# Fitting a minibinder to a response regulator receiver domain

The surface covered by the binder ran along one helix of the target and across to a neighboring loop and the start of another helix, mixing nonpolar side chains with polar and acidic ones. It belonged to a response regulator receiver domain-containing protein from Burkholderiaceae. The binder was a 64-residue minibinder, with an opening loop followed by two helices.

Target sequence: MDPFAPAPKVTVWRMPRPASLQNHLLMIADDDQLACQSAAQVLRLAGFEVLTAYSGQEALRLARAAQPAVAILDLSMRIGNGWDTATTLRDEAQEMLLIAHTGFSTHSEWQRAESCGFDAYFVKPCDHDRLIGLIREFLGSCPRANSD

Starting binder: MYLFGVKLTRRRARRLSKHVIYMLKMNLRRRKKSKKGFSKLSDKTFKLYKKMLINLIIFFKKNR

Predicted structure:
């Protein structure tokens, strides 16, 4: 297989199935601050509560403190290496929906993301409506732990 | 110049422009295909991308 062949634009390998969710909180991690906030604004307009992180280290800190139900991670983040961040996030949050949203577009990078434990992979520029749909499907399939 | 609390730079504006243009084209394509209506969210999202585009145009005019 040519490791430099294009990755699919959107892939969903799996969807976690937790018995319940602590919250419906989203986190976006991207060291391009404008891209990060722009995507966050789109998601907020869709009705989501969204935290933003501009580094792998900040993403890990926020994930530990807030335990988001969904994390959307850019793999090209330079501080903390996006791949190491992804591996740590997966290890520490087995039932979180972990989504790659990245400019990395080769088949090799796509395979590596699956191996790191990503549930879905969106190549930039991404169709935000498909991303929102996936998130809604996940959140809608799981009751919140304190859903009174 | 700031957008969503972030200082615009040429690099950030250029990168965002690619995505905004992509999304505007995608939304227009979906409207032409007569896909069962756009949700209320789709209309609001389209307006948000238009707002982003306007800010980017102003930025590039000021920073030729």
């Amino acid at each position: 297989m040519d490791p430099f062949a294009p990755a699919p634009k959107v892939t969903v390998w799996r969807m976690p199935r937790p018995a319940s969710l602590q919250n419906h909180l989203l986190m976006i991690a991207d060291d391009d601050q404008l891209a990060c906030q722009s995507a966050a604004q789109v998601l907020r307009l869709a009705g989501f509560e969204v935290l933003t992180a501009y580094s792998g280290q900040e993403a890990l800190r926020l994930a530990r403190a807030a335990q988001p139900a969904v994390a959307i991670l850019d793999l090209s983040m330079r501080i903390g290496n996006g791949w190491d961040t992804a591996t740590t996030l997966r290890d520490e949050a087995q039932e979180m929906l972990l989504i790659a949203h990245t400019g990395f577009s080769t088949h090799s990078e796509w395979q590596r993301a699956e191996s790191c434990g990503f549930d879905a992979y969106f190549v930039k520029p991404c169709d935000h409506d498909r991303l929102i749909g996936l998130i809604r499907e996940f959140l809608g399939s799981c009751p919140r732990a304190n859903s009174d | 110049m700031y957008l969503f609390g972030v200082k615009l730079t040429r690099r950030r504006a250029r990168r965002l422009s690619k995505h905004v243009i992509y999304m505007l084209k995608m939304n227009l394509r979906r409207r032409k295909k007569s896909k069962k209506g756009f949700s209320k969210l789709s209309d609001k999202t389209f307006k948000l991308y238009k707002k982003m585009l306007i800010n980017l145009i102003i930025f590039f005019k000021k920073n030729r």

Every structure and every change in binding described here came from computation, and none was observed in an experiment. Mutations were always made in the binder, and each design was compared with the template, the best design up to that point.

## 1. Positions 4, 16 and 45

The first design combined p.Phe4Leu, p.Leu16Phe and p.Thr45Ile, and it ranked better. In the binder's loop, Leu4 kept the old contacts with target Gln37 and Ser38 but gave up target Gln41. In the first helix, Phe16 lay against target Leu34 and Ser38, as leucine had. In the second, Ile45 settled onto target Val42, which threonine had only grazed.

Trading a hydroxyl for more hydrocarbon plausibly suited that valine, though no single mutation could take the credit. All three were carried into the new template.

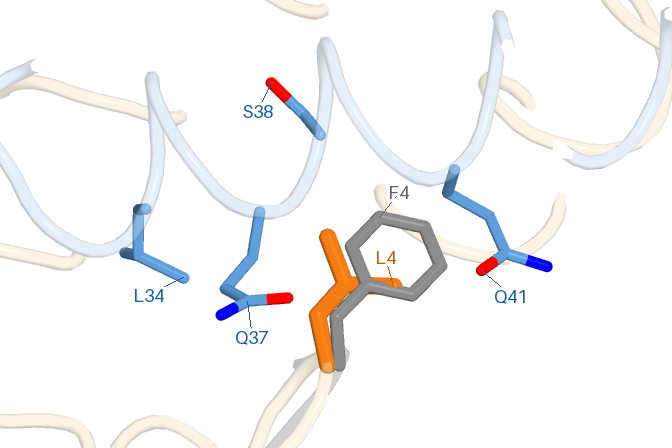
The p.Phe4Leu site near target Leu34, Gln37, Ser38 and Gln41, with the old side chain gray, the new one orange and target residues blue. The close-ups each come from a single predicted structure, whose polar contacts are dashed; some don't hold up in repeat predictions, and the text doesn't count them.

## 2. Position 27

With p.Asn27Tyr, predicted affinity rose. The asparagine, in the binder's first helix, had made no lasting contact, whereas tyrosine formed a hydrogen bond with target His128. Its longer reach probably brought a polar group within range of the histidine. This design became the template.

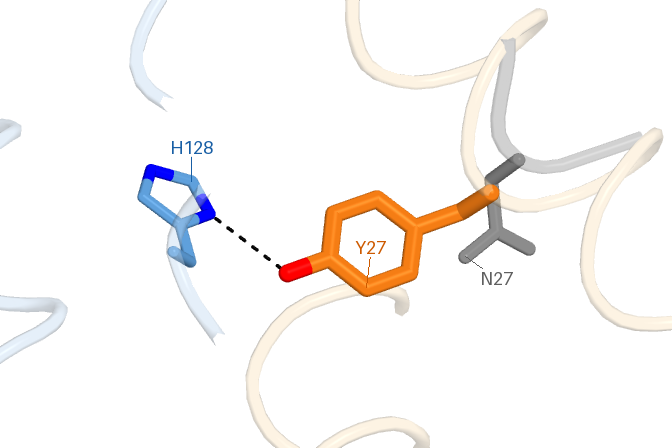
The p.Asn27Tyr site with target His128.

## 3. Positions 3, 12 and 15

Together, p.Leu3Ala, p.Arg12Lys and p.Arg15Leu were predicted to diminish binding sharply. Binder Leu3 had rested on target Leu34, which the small alanine scarcely reached. Lys12 remained marginal, like the arginine before it, and Leu15 lost a faint contact with target Asp32. Farther away, binder Arg30 lost its salt bridge to target Asp127. Both thinner packing and weaker charge pairing may have contributed.

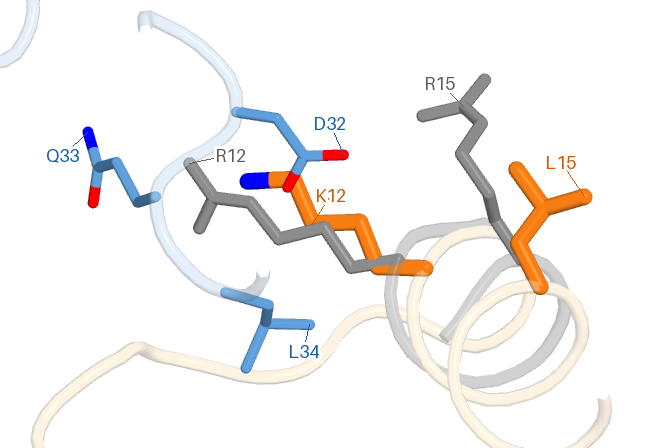
The p.Arg12Lys and p.Arg15Leu sites with target Asp32, Gln33 and Leu34.

## 4. Positions 30, 45 and 49

The design carrying p.Arg30Glu, p.Ile45Leu and p.Tyr49Asp ranked far worse. It could not be placed reliably on the target, so its contacts were unknown. In the template, Arg30 had paired with target Asp127 and Asp129, Ile45 had covered target Val42, and Tyr49 had leaned on target His128. Adding negative charges near an already acidic patch could well have caused repulsion.

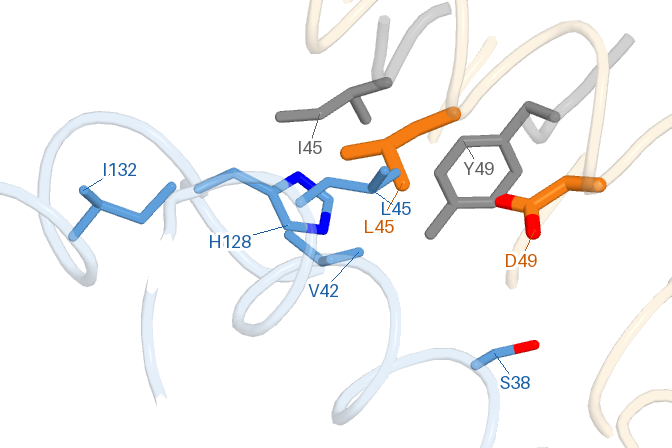
The p.Ile45Leu and p.Tyr49Asp sites with target Ser38, Val42, Leu45, His128 and Ile132.

## 5. Positions 22, 23 and 41

After p.Tyr22Glu, p.Met23Gln and p.Leu41Thr, predicted affinity held roughly steady. Glu22 still met target Pro125. Gln23 turned methionine's glancing contacts into packing against target Pro125 and His128, plus a hydrogen bond to the backbone of target Cys126. The shorter Thr41 kept target Ala46 but lost target Leu45. Gains and losses may have cancelled, and the template stayed.

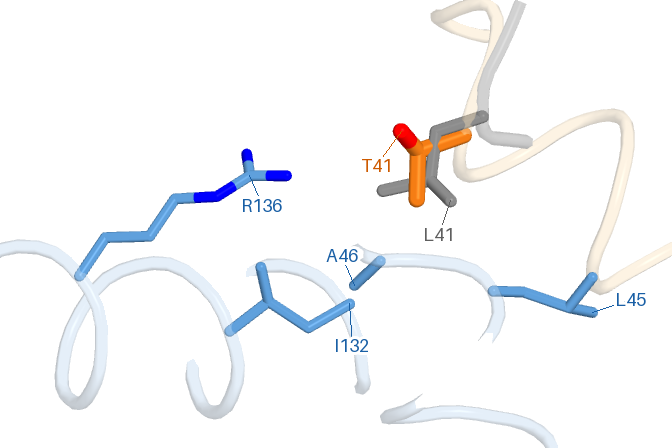
The p.Leu41Thr site with target Leu45, Ala46, Ile132 and Arg136.

## 6. Position 42

On its own, p.Ser42His left the ranking essentially unchanged. Serine, in the binder's second helix, had only brushed target Asp129, while histidine formed a hydrogen bond to it. Such a bond may gain little when both partners must give up water to make it.

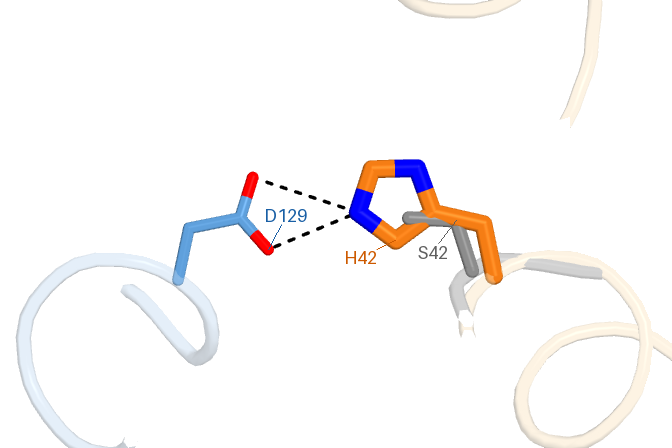
The p.Ser42His site with target Asp129.

## 7. Position 22

The mutation p.Tyr22Phe made no appreciable difference to predicted binding. Phenylalanine sat against target Pro125 just as tyrosine had, suggesting that the hydroxyl was dispensable.

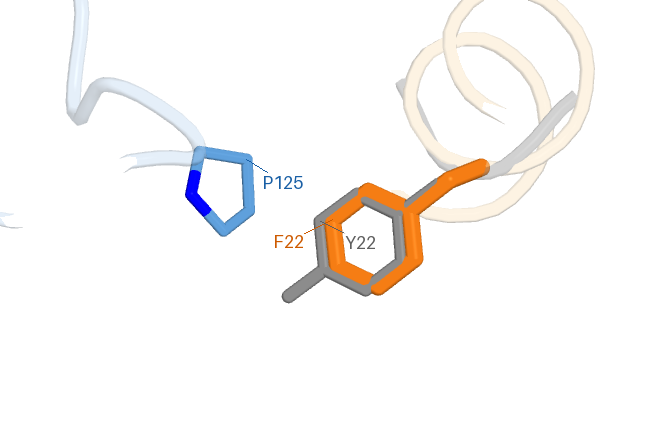
The p.Tyr22Phe site with target Pro125.

## 8. Position 22

A design with p.Tyr22Met ranked about level with the template. The flexible methionine also covered target Pro125, so an aromatic ring seemed unnecessary there. Binder Tyr49 picked up a contact with target Val42, without evident benefit.

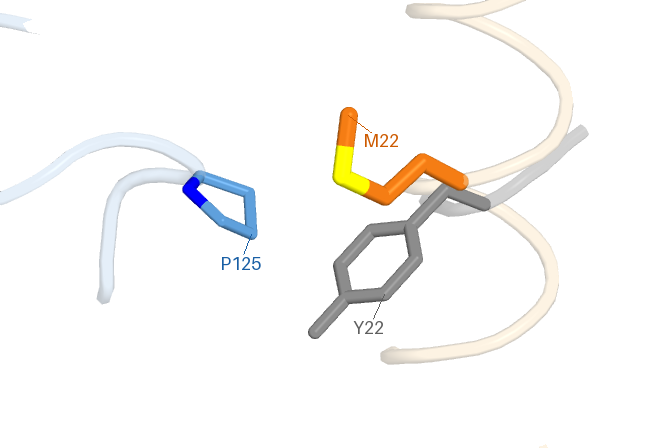
The p.Tyr22Met site with target Pro125.

## 9. Positions 4, 30 and 41

Combining p.Leu4Phe, p.Arg30Tyr and p.Leu41Asn made predicted affinity fall steeply. Phe4 regained target Gln41, but the uncharged Tyr30 lost the salt bridges to target Asp127 and Asp129. The polar Asn41 only skimmed the surface, where leucine had packed against target Leu45 and Ala46. Either loss might have outweighed the restored loop contact.

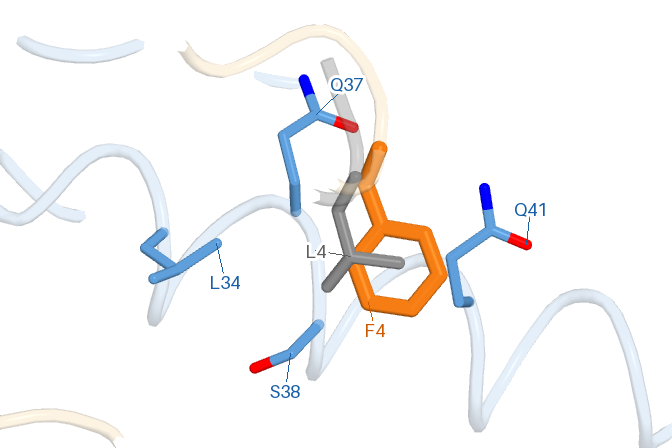
The p.Leu4Phe site with target Leu34, Gln37, Ser38 and Gln41.

## 10. Position 3

The single mutation p.Leu3Phe ranked worse. Phenylalanine lay on target Leu34, as leucine had, so the contacts offered no explanation. Perhaps the flat, bulky ring fitted less comfortably than a branched side chain.

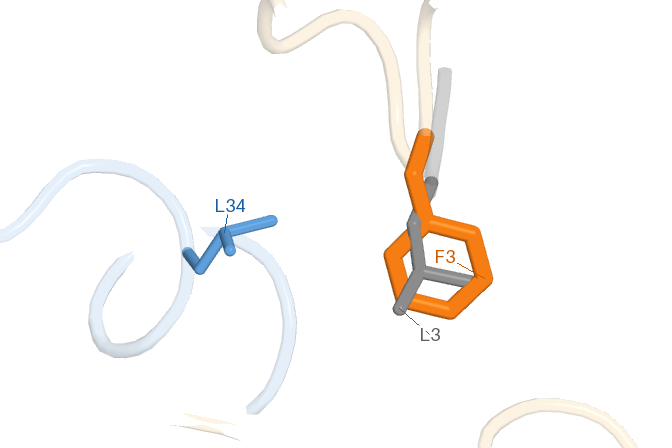
The p.Leu3Phe site with target Leu34.

## 11. Positions 4, 30 and 41

Predicted affinity fell a long way with p.Leu4Gln, p.Arg30Trp and p.Leu41Met. Met41 preserved leucine's contacts with target Leu45 and Ala46, while Gln4 shifted from target Gln37 and Ser38 to target Gln41. Trp30 touched target Asp127 but had no charge to pair with it. The missing salt bridges were a likely cause, although the altered loop could have shared the blame.

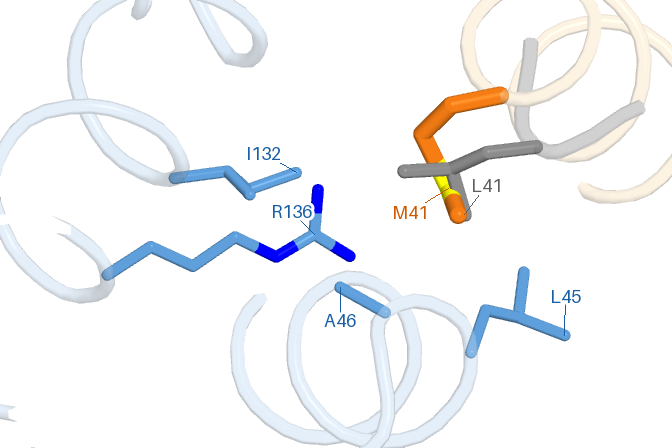
The p.Leu41Met site with target Leu45, Ala46, Ile132 and Arg136.

## 12. Positions 16, 41 and 52

The set p.Phe16Pro, p.Leu41Tyr and p.Met52Phe ranked much worse, and no dependable binding position emerged. In the template, Phe16 had covered target Leu34 and Ser38, Leu41 had met target Leu45 and Ala46, and Met52 had touched target Ser38. Proline lacks the backbone NH that a helix relies on, so it may have distorted the binder. The new aromatic rings might also have crowded the interface.

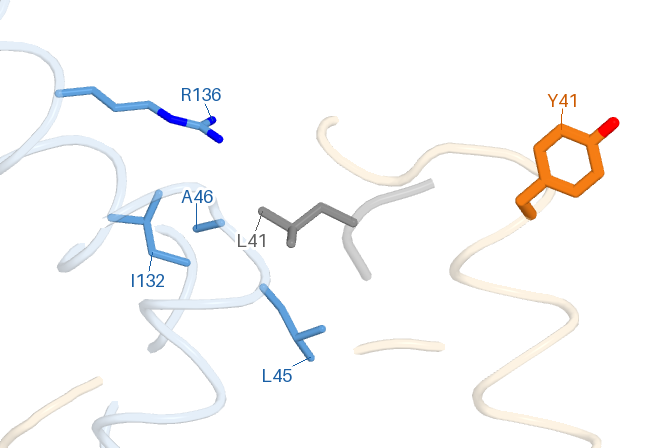
The p.Leu41Tyr site, with the variant laid onto the template's pose, near target Leu45, Ala46, Ile132 and Arg136.

## 13. Positions 4, 30 and 48

Introducing p.Leu4Ser, p.Arg30His and p.Leu48Ala was predicted to diminish binding greatly. Ser4 barely reached target Gln37 and no longer met target Ser38. Ala48 kept only a trace of leucine's packing against target Gln41 and Leu45. Histidine, shorter than arginine and mostly neutral, found no stable partner in place of the target's aspartates. Contact thinned at every mutated site, so the cost could not be apportioned.

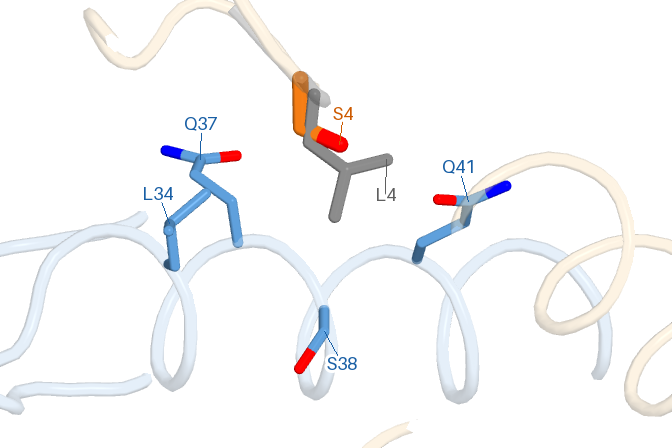
The p.Leu4Ser site with target Leu34, Gln37, Ser38 and Gln41.

## 14. Positions 12, 22 and 49

With p.Arg12Gln, p.Tyr22Gln and p.Tyr49Thr, the design ranked far worse. Binder position 12 stayed peripheral, and Gln22 retained target Pro125. Thr49, however, lost the tyrosine's contact with target His128, and binder Met52 came away from target Ser38. Since position 22 had tolerated other replacements, the loss of Tyr49 was the leading suspect, though it was not tested alone.

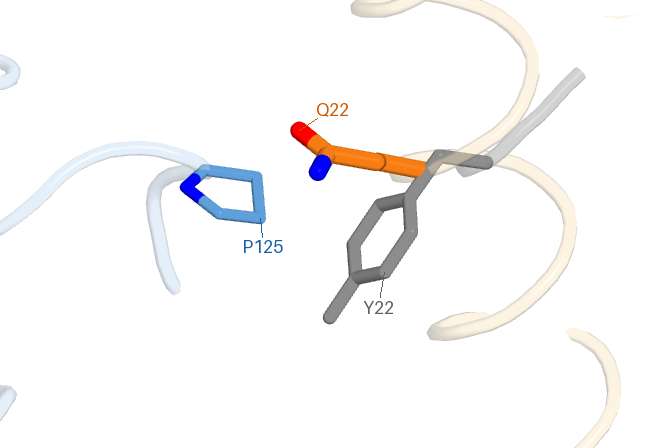
The p.Tyr22Gln site with target Pro125.

## 15. Positions 3, 27 and 30

A large fall in predicted affinity followed p.Leu3His, p.Tyr27Trp and p.Arg30Gln. His3 stayed on target Leu34. Trp27 lost the hydrogen bond to target His128, and binder Tyr49 also left that histidine. The neutral Gln30 engaged neither target Asp127 nor Asp129. The binder had apparently loosened its hold on this polar patch.

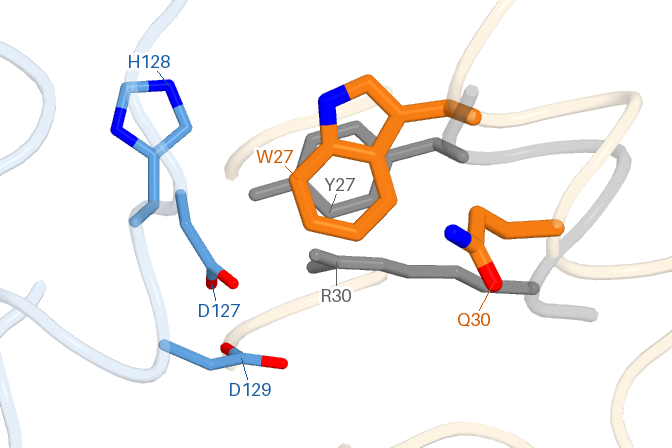
The p.Arg30Gln and p.Tyr27Trp sites with target Asp127, His128 and Asp129.

## 16. Positions 6, 22 and 44

The combination of p.Val6Trp, p.Tyr22Asn and p.Lys44Ile ranked much worse. Trp6 kept target Gln33 and Leu34 but exchanged target Gln37 for Tyr54. The short Asn22 hardly reached target Pro125. Ile44 met target Leu45 as lysine had, while binder Leu48 lost that contact. New contacts appeared around the tryptophan's end of the interface, so its bulk may have shifted the binder, but the cause remained uncertain.

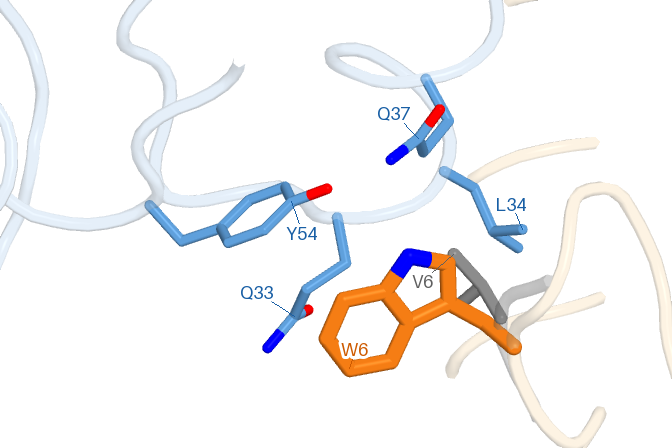
The p.Val6Trp site with target Gln33, Leu34, Gln37 and Tyr54.

## The overall best design

Design 2 remained the best, carrying p.Phe4Leu, p.Leu16Phe, p.Asn27Tyr and p.Thr45Ile. It ranked far better than the starting binder, and its interface was predicted with confidence.

Final binder: MYLLGVKLTRRRARRFSKHVIYMLKMYLRRRKKSKKGFSKLSDKIFKLYKKMLINLIIFFKKNR

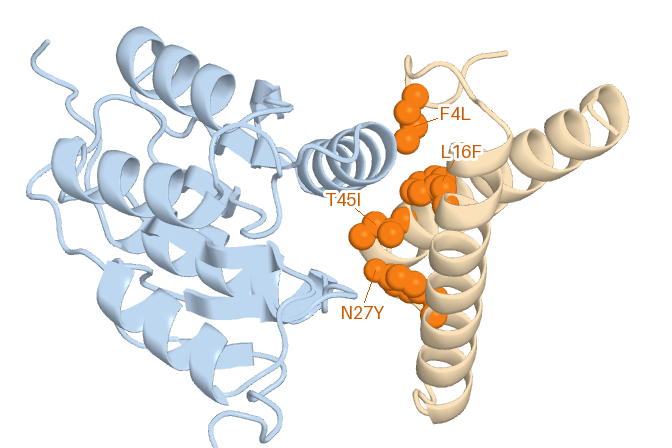
The whole final complex, with the target pale blue, the binder pale orange and side chains that differ from the start as orange spheres.

## What this target wanted

Along the target's helix, the predictions favored nonpolar cover. Binder Leu3, Val6 and Phe16 gathered around target Leu34, with Leu4 and Met52 by target Ser38. Binder Leu41, Ile45 and Leu48 covered the stretch from target Gln41 to Ala46.

At the polar patch, they favored binder Tyr27 for a hydrogen bond to target His128, Tyr49 for packing against it, and a long, positive Arg30 for target Asp127 and Asp129. Tyr27 was the only gain traced to a single mutation. Every design that replaced Arg30 ranked far worse, though each carried other mutations too. Binder positions 22 and 42 offered some freedom.

The predictions argued against phenylalanine at binder position 3. Less directly, they discouraged acids near the target's aspartates, proline within a binder helix, and small side chains at positions 3, 4, 48 and 49.